The target is a YbgC/FadM family acyl-CoA thioesterase from Gammaproteobacteria.

Target sequence: MAMTSSSISTYLNNQPGNPMTANNANTNPTSSFNYRVYYEHTDSGGVVYHSRYLNFFERGRTDWLRERNIIQSDLQQDHNIVYAVTLANLSFKKPARMDDALTVTCQMTKIKRASVEFYQEMYNQHKVLLATVYIKAACLKADTFTVMALPKQLKEDLIK

Starting minibinder: MKIEPEFFKNDDGDDVLRLKFEFPDFTIFQQFTFKKDGGLDVSEENVPHDNGPVPPLRPEFLLDPVSF

The two are predicted to dock like this:
């Protein structure tokens, strides 16, 4: 069984490592993507709902994968693979508002036998940091949603 | 589904709301830390039972706890 009490311990400690710390020699590339806030994302006062930050971050991860020719619908249809977020640690620092031009970054920070981890930042048009997220995503069989190892070709595509 | 809330202060003195959501095949832990400077930290983890299925976390589940 791959899922253990260590997953609970990671949650309870709730501070997974930020790979961008001063002593981290991580040189993995960081991609940036631009998304505009529309009223569909906001409350009546034009302030983005906290849940919508996750949608923008998810778009960032999807676009990061597309840059590597990884198309999630093809993975599901052709290889019986889906990714599932099993851990999300978010920090909300400042509000995003209607008409903001967001920059969402995405960097893969760790790749394991059956999971990948990402660090993402969100900035507004004034380069103000609005939020961060650390994401752990598990590789699953699409038909059962049970953990599977990343196939070799997919691992090679992720590390490009 | 069973929901078990817990309220406490962490070592930094921040107010913390922790929620445990029990489903037949998995448990979700969600935690809100209300930072003294006005910031908000949110953590969510999906822990499957006994190699069971791992449904994806949904955005509305993570951040708007009244979405049930």
């Amino acid at each position: 069984m791959a899922m253990t009490s260590s997953s609970i311990s990671t949650y309870l400690n709730n501070q997974p490592g930020n790979p961008m710390t001063a002593n981290n020699a991580n040189t993995n590339p960081t991609s940036s993507f631009n998304y505009r806030v529309y009223y569909e994302h906001t409350d009546s006062g034009g302030v983005v709902y906290h849940s919508r930050y996750l949608n923008f971050f998810e778009r960032g991860r999807t676009d990061w994968l597309r840059e590597r020719n990884i198309i999630q619908s093809d993975l599901q249809q052709d290889h019986n693979i889906v990714y599932a977020v099993t851990l999300a640690n978010l920090s909300f620092k400042k509000p995003a508002r209607m008409d903001d031009a967001l920059t969402v970054t995405c960097q893969m920070t760790k790749i394991k036998r059956a999971s990948v981890e990402f660090y993402q930042e969100m900035y507004n048009q004034h380069k103000v940091l609005l939020a961060t997220v650390y994401i752990k995503a598990a590789c699953l069989k699409a038909d059962t949603f049970t953990v599977m190892a990343l196939p070799k070709q997919l691992k090679e595509d992720l590390i490009k | 589904m069973k929901i078990e809330p817990e309220f406490f202060k962490n070592d930094d003195g921040d107010d913390v709301l922790r929620l445990k959501f029990e489903f037949p095949d998995f448990t979700i832990f969600q935690q809100f830390t209300f930072k003294k400077d006005g910031g908000l930290d949110v953590s969510e983890e999906n822990v499957p039972h006994d190699n069971g299925p791992v449904p994806p976390l949904r955005p509305e589940f993570l951040l708007d706890p009244v979405s049930f």

All structures and outcomes here are model predictions, and experiments might show different effects on binding.

What happens with tyrosine in place of the binder's Phe29, a third-strand residue that grazes the target's Tyr11?

Result: The modelled interaction is about as strong as before, so the starting design remains the running best. Tyr29 rests against the target's Met3, and the added hydroxyl seems to be merely tolerated.

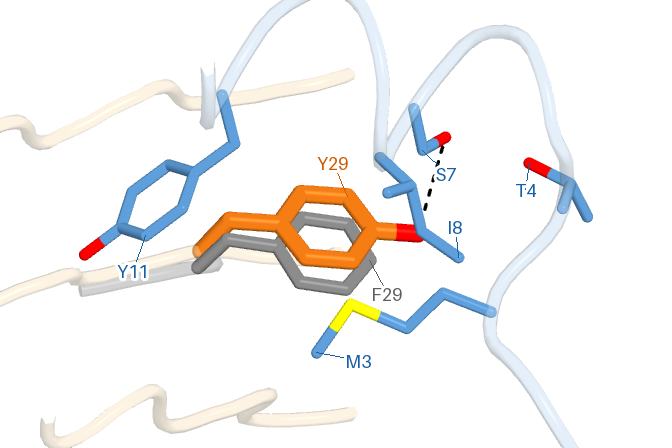
Tyrosine in place of Phe29 near target Met3 and Tyr11, with the old side chain gray, the new one orange and target residues blue. Throughout, dashed lines are the polar contacts of just the one model drawn; only those that persist from model to model count as bonds in the text.

The binder's Leu57 sits in a loop, against the target's Val85 and Thr86. How does tyrosine do there?

Result: The variant is level by the score and is not kept. The binder shifts, leaving Tyr57 without a lasting target contact. Binder Val42 leaves target Leu90 while binder Ser43 settles against target Asn89, so gains may offset losses.

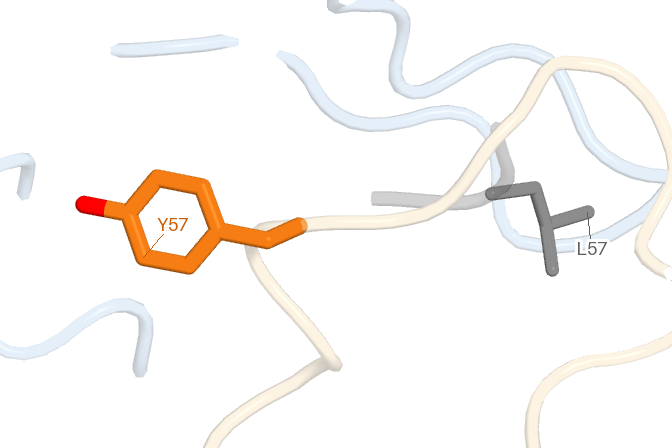
Tyrosine in place of Leu57, with the old binder overlaid on the new pose and no target residue close enough to show.

In the binder's fourth strand, Val42 forms a backbone hydrogen bond with the target's Leu90 and packs against that residue and Phe92. What about alanine instead?

Result: Predicted binding hardly changes, and valine stays. Ala42 gives up the packing but keeps the backbone bond, which may matter more here. In the shifted pose, binder Ser43 trades its hydrogen bond to target Asn89 for packing.

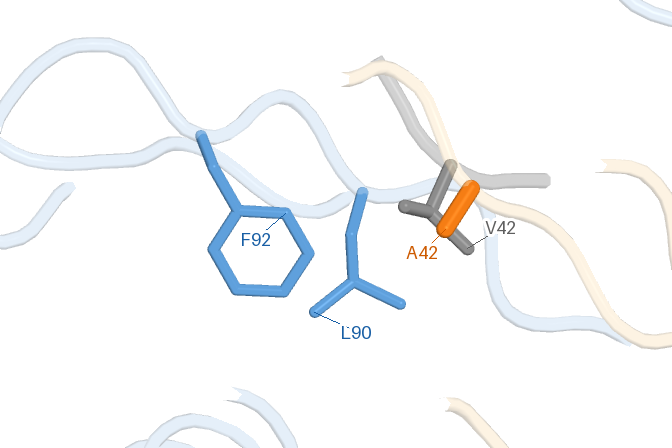
Alanine in place of Val42, beside target Leu90 and Phe92.

What comes of aspartate in place of Glu45, serine in place of Asp50 and phenylalanine in place of Leu63? Glu45, in the fourth strand, lies against target Leu87; Asp50, in a loop, has no regular partner; and Leu63, in the helix, meets target Leu54.

Result: The modelled interaction gets weaker, and the variant is dropped. Phe63 reaches target Ser51, Leu54 and Leu90, but the shorter Asp45 only skims Thr86 and Leu87, and Ser50 stays free. The binder moves, and its Ser43 loses the hydrogen bond to target Asn89. These losses may outweigh the extra packing, though no single mutation can be blamed.

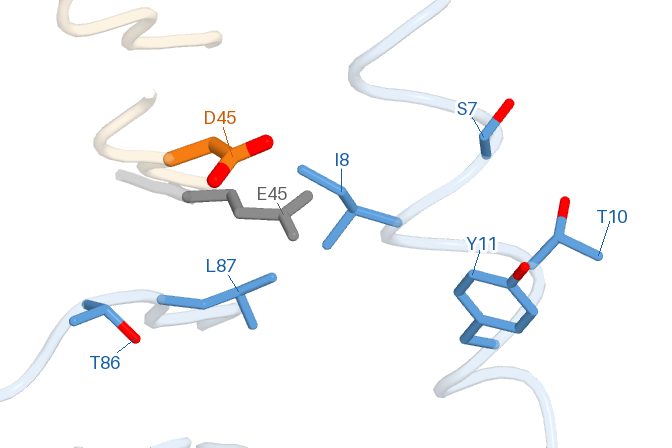
Aspartate in place of Glu45, near target Tyr11, Thr86 and Leu87.

The binder's Glu44, also in the fourth strand, pairs through its backbone with the target's Ala88. Does glutamine change anything?

Result: This variant is superior by the score and becomes the running best. The pose shifts and the same backbone bond remains, so the contacts do not explain the gain. A neutral amide may be easier to accommodate beside the interface than a charged carboxylate.

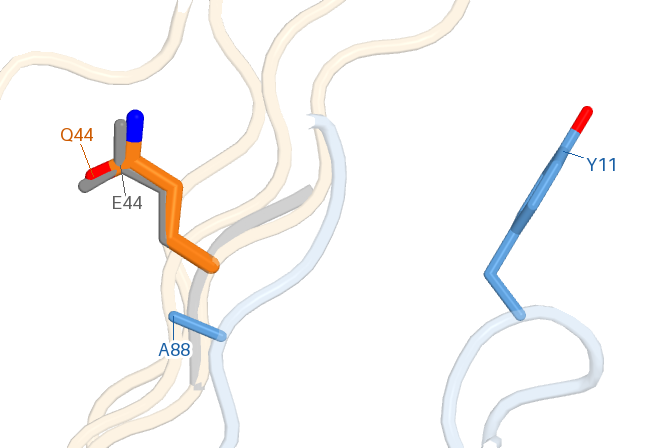
Glutamine in place of Glu44, with target Tyr11 and Ala88.

In the running best, Leu57 packs against the target's Val85 and shares a backbone hydrogen bond with it. How does phenylalanine compare?

Result: The modelled interaction strengthens, and Phe57 is carried forward with Gln44. The backbone bond goes, but the ring spans target Val85 and Ala88, and the repositioned binder brings Glu45 against target Tyr11. This nonpolar patch plausibly suits a ring without tyrosine's hydroxyl, although tyrosine was tried before Gln44 was present.

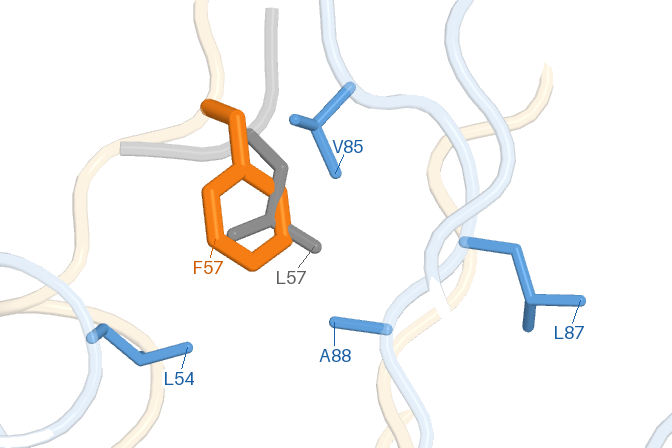
Phenylalanine in place of Leu57, among target Leu54, Val85, Leu87 and Ala88.

What about leucine in place of Gln30, serine in place of Glu45 and glutamate in place of Gly52? Gln30, in the third strand, brushes target Tyr11; Glu45 packs against Tyr11 and Leu87; and Gly52, in the loop, lightly touches target Phe145 and Thr146.

Result: The combination is inferior by the score and is set aside. Leu30 and Glu52 find no stable partners, Ser45 keeps only target Tyr11, and binder Val42 stops packing against target Leu90. Thinner coverage of the two target leucines could account for the decline.

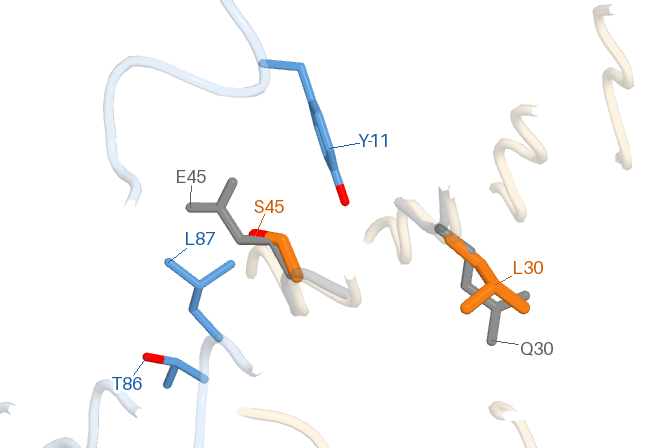
Serine in place of Glu45 and leucine in place of Gln30, near target Tyr11, Thr86 and Leu87.

Phe29 now packs against target Ile8 and Tyr11, while Gln44 and its strand neighbour Asn46 make backbone bonds to target Ala88 and Thr86. What follows from tyrosine in place of Phe29, glutamate in place of Gln44 and valine in place of Asn46?

Result: Predicted binding holds steady, as does the running best. Both backbone bonds survive, and Tyr29 keeps target Ile8. A shift pulls binder Phe57 off target Val85 and Ala88, but binder Pro59 and Pro56 pick up Val85 and Phe145 respectively, perhaps compensating.

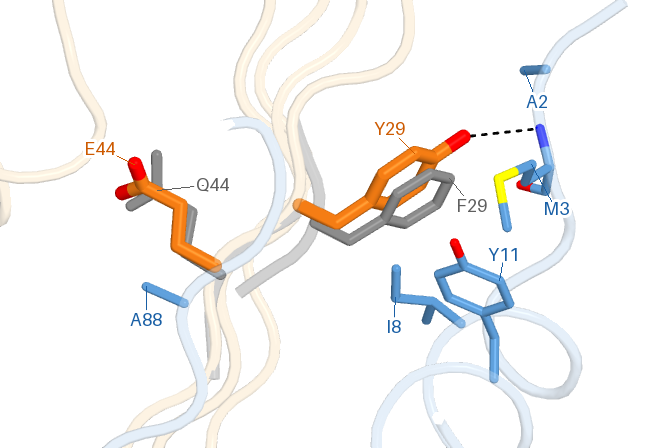
Tyrosine in place of Phe29 and glutamate in place of Gln44, with target Ile8, Tyr11 and Ala88.

The binder's Gln31, in the third strand, just reaches the target's Leu12. What does aspartate do there?

Result: It weakens the modelled interaction, so glutamine stays. Asp31 only grazes target Tyr11 and Leu12, and binder Phe29 loses its hold on Tyr11. A short, charged side chain is probably a poor neighbour for these largely hydrophobic residues.

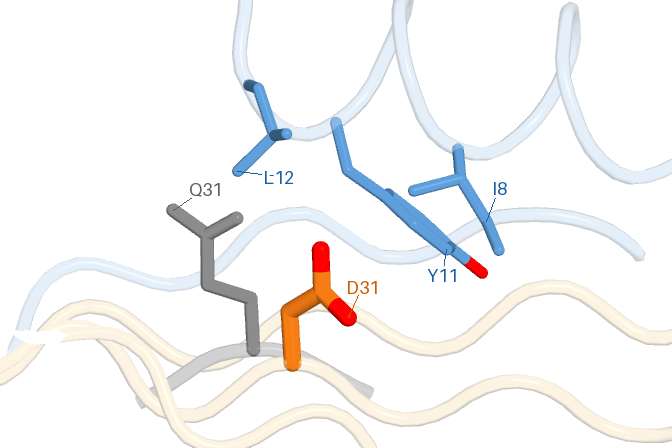
Aspartate in place of Gln31, near target Ile8, Tyr11 and Leu12.

How does the binder fare with leucine in place of Gln31, asparagine in place of Leu40 and phenylalanine in place of Glu45? Gln31 skims target Leu12, and Glu45 meets target Tyr11 and Leu87. Leu40, in the fourth strand, both packs against target Phe92 and bonds to its backbone.

Result: The variant is far inferior by the score and is discarded. The complex cannot be placed reliably, so there are no contacts to interpret. Losing leucine's hydrophobic cover on target Phe92 or crowding position 45 could be responsible, but neither is isolated.

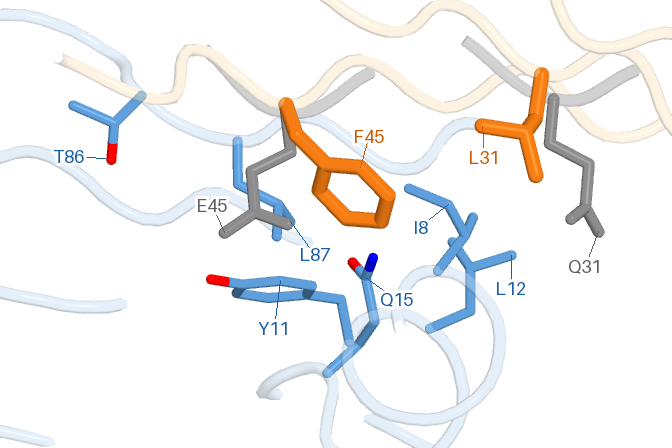
Phenylalanine in place of Glu45 and leucine in place of Gln31, with target Tyr11, Leu12 and Leu87.

What if glutamine stands in place of Phe29, whose ring lies against the target's Ile8 and Tyr11?

Result: The score barely moves, and the mutation is not adopted. Gln29 makes no consistent contact, and the shifted binder's Glu45 also leaves target Tyr11. A ring at position 29 appears dispensable.

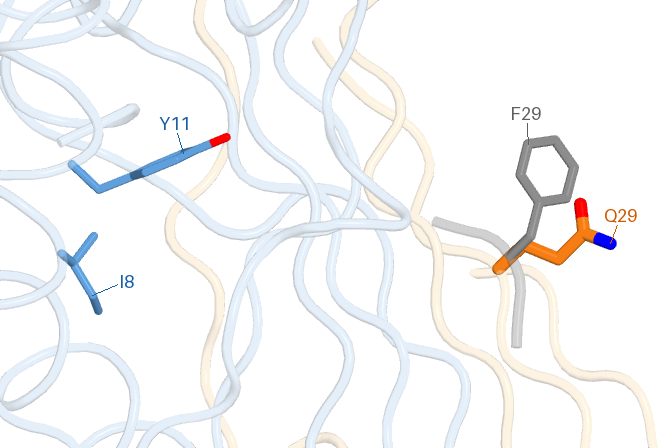
Glutamine in place of Phe29, beside target Ile8 and Tyr11.

Asn46 holds the target's Thr86 through a backbone hydrogen bond. Does threonine in its place matter?

Result: The modelled interaction is essentially unchanged, and asparagine stays. Thr46 keeps the bond, as valine did. The pose shifts, bringing binder Phe61 and Val66 onto target Leu54 and Tyr49, while binder Phe29, Val42 and Phe57 lose target Tyr11, Leu90 and Ala88 respectively. The exchange seems roughly even.

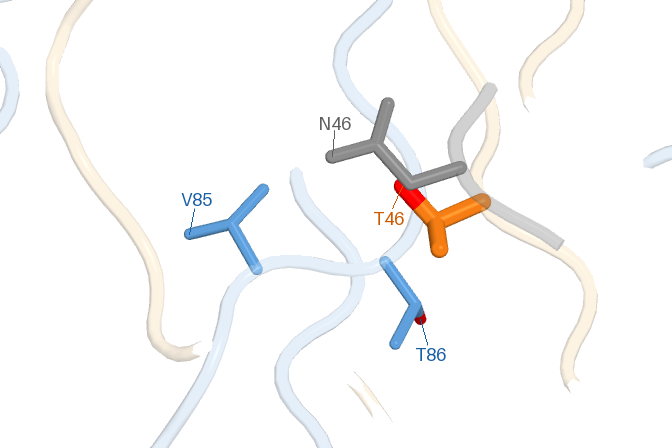
Threonine in place of Asn46, next to target Val85 and Thr86.

What is the effect of alanine in place of Val42, aspartate in place of Glu45 and valine in place of Glu60? Val42 covers target Leu90 and Phe92, Glu45 covers Tyr11 and Leu87, and Glu60, in the helix, brushes target Ser51.

Result: Predicted binding gets weaker, and none of these is kept. Ala42 retains only its backbone bond, Asp45 retains only target Leu87, and Val60 has no firm contact. Binder Phe61 gains target Leu54 and Leu90 as the pose moves, but binder Phe29 leaves Tyr11 and Ser43 loses its bond to Asn89. Alanine alone was neutral in the starting design, which casts suspicion on the other mutations or the combination.

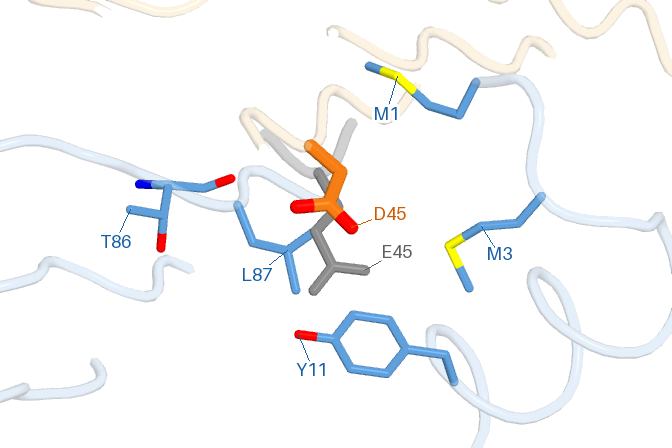
Aspartate in place of Glu45, with target Tyr11, Thr86 and Leu87 nearby.

What happens with lysine in place of Pro5, tyrosine in place of Phe29 and leucine in place of Pro59? Pro5, in the first strand, has no regular target contact; Phe29 meets target Ile8 and Tyr11; and Pro59, in the helix, meets target Leu54.

Result: The modelled interaction gets stronger, and all three mutations join the running best. Lys5 stays free, Tyr29 packs against target Tyr11 and Leu59 against Leu54, while binder Phe57 extends to target Thr86 and Leu87. Replacing the rigid Pro59 may let the nearby ring settle better, but the credit cannot be divided.

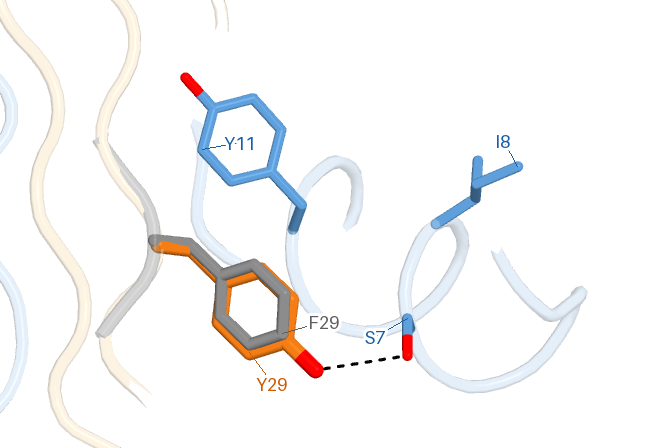
Tyrosine in place of Phe29, near target Ser7, Ile8 and Tyr11.

Gly52 lightly touches target Phe145 and Thr146, while the binder's helix residues Asp64 and Val66 have no lasting partners. What about alanine in place of Gly52, glutamate in place of Asp64 and phenylalanine in place of Val66?

Result: The variant scores about the same, leaving the running best as it is. Ala52 makes the same faint contacts and the other two remain unengaged, which probably explains the small effect.

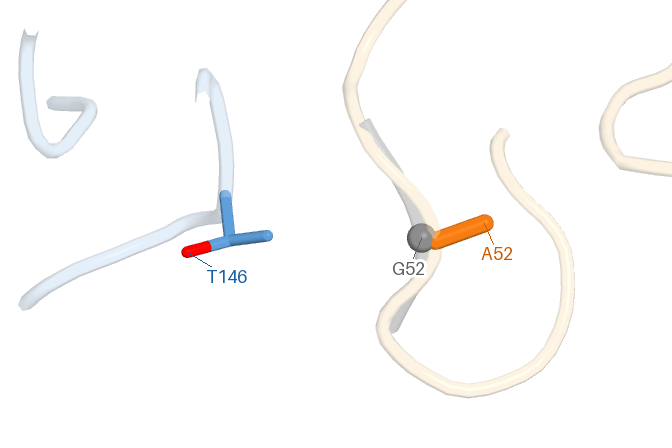
Alanine in place of Gly52, beside target Thr146.

How do threonine in place of Glu22, proline in place of Gln30 and glutamate in place of Gln44 work together? Glu22, in the second strand, has no steady partner; Gln30 grazes target Tyr11; and Gln44 bonds to the backbone of target Ala88.

Result: The variant is inferior by the score and is not kept. Thr22 and Pro30 do not engage the target, and Glu44 keeps the backbone bond. Binder Leu63 gains target His50 and Ser51, while binder Ser43 exchanges its hydrogen bond to Asn89 for packing. Proline may disturb its strand, and the charge at position 44 may contribute.

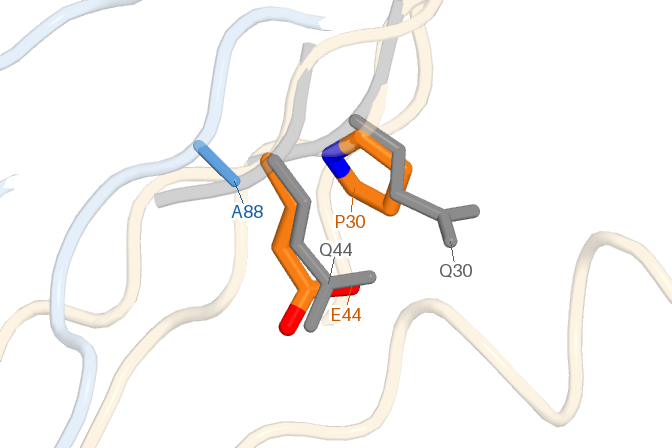
Glutamate in place of Gln44 and proline in place of Gln30, with target Ala88.

The overall best design carries Lys5, Tyr29, Gln44, Phe57 and Leu59. It is far superior to the start by the score, and its interface is predicted with confidence.

Final sequence: MKIEKEFFKNDDGDDVLRLKFEFPDFTIYQQFTFKKDGGLDVSQENVPHDNGPVPPFRLEFLLDPVSF

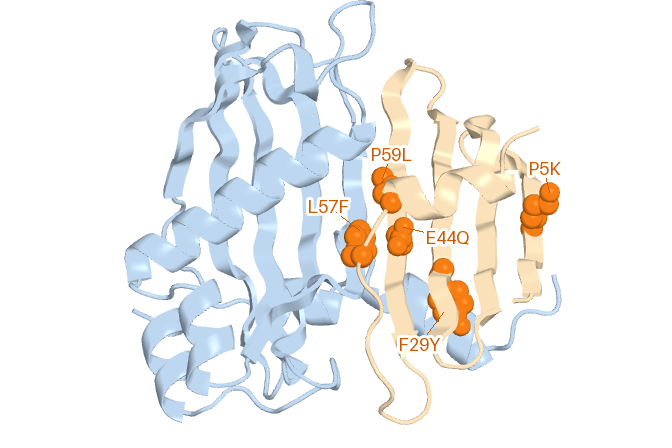
The final complex, with the target pale blue, the binder pale orange and the side chains that differ from the start as orange spheres.

The predictions favor a binder that pairs a strand with the target's, with positions 40, 42, 44 and 46 bonding to the backbones of target Phe92, Leu90, Ala88 and Thr86. Positions 42 and 46 tolerate other side chains, while 44 does better with glutamine than glutamate. The best design keeps a hydrophobic leucine at 40 against target His50 and Phe92, and polar residues at 41 and 43 to hydrogen-bond with target Ser91, Gln15 and Asn89.

Beyond that strand, the predictions favor phenylalanine at 57 across target Val85 to Ala88, in a design where Leu59 meets target Leu54 and Pro53 and Val54 hold the region around target Phe145. Position 29 is permissive.

Aspartate at 31 is best avoided. So, more tentatively, are proline at 30, asparagine at 40 and replacements for Glu45, whose long side chain lies along target Leu87. These appeared only alongside other mutations, but each of those variants weakened the modelled interaction.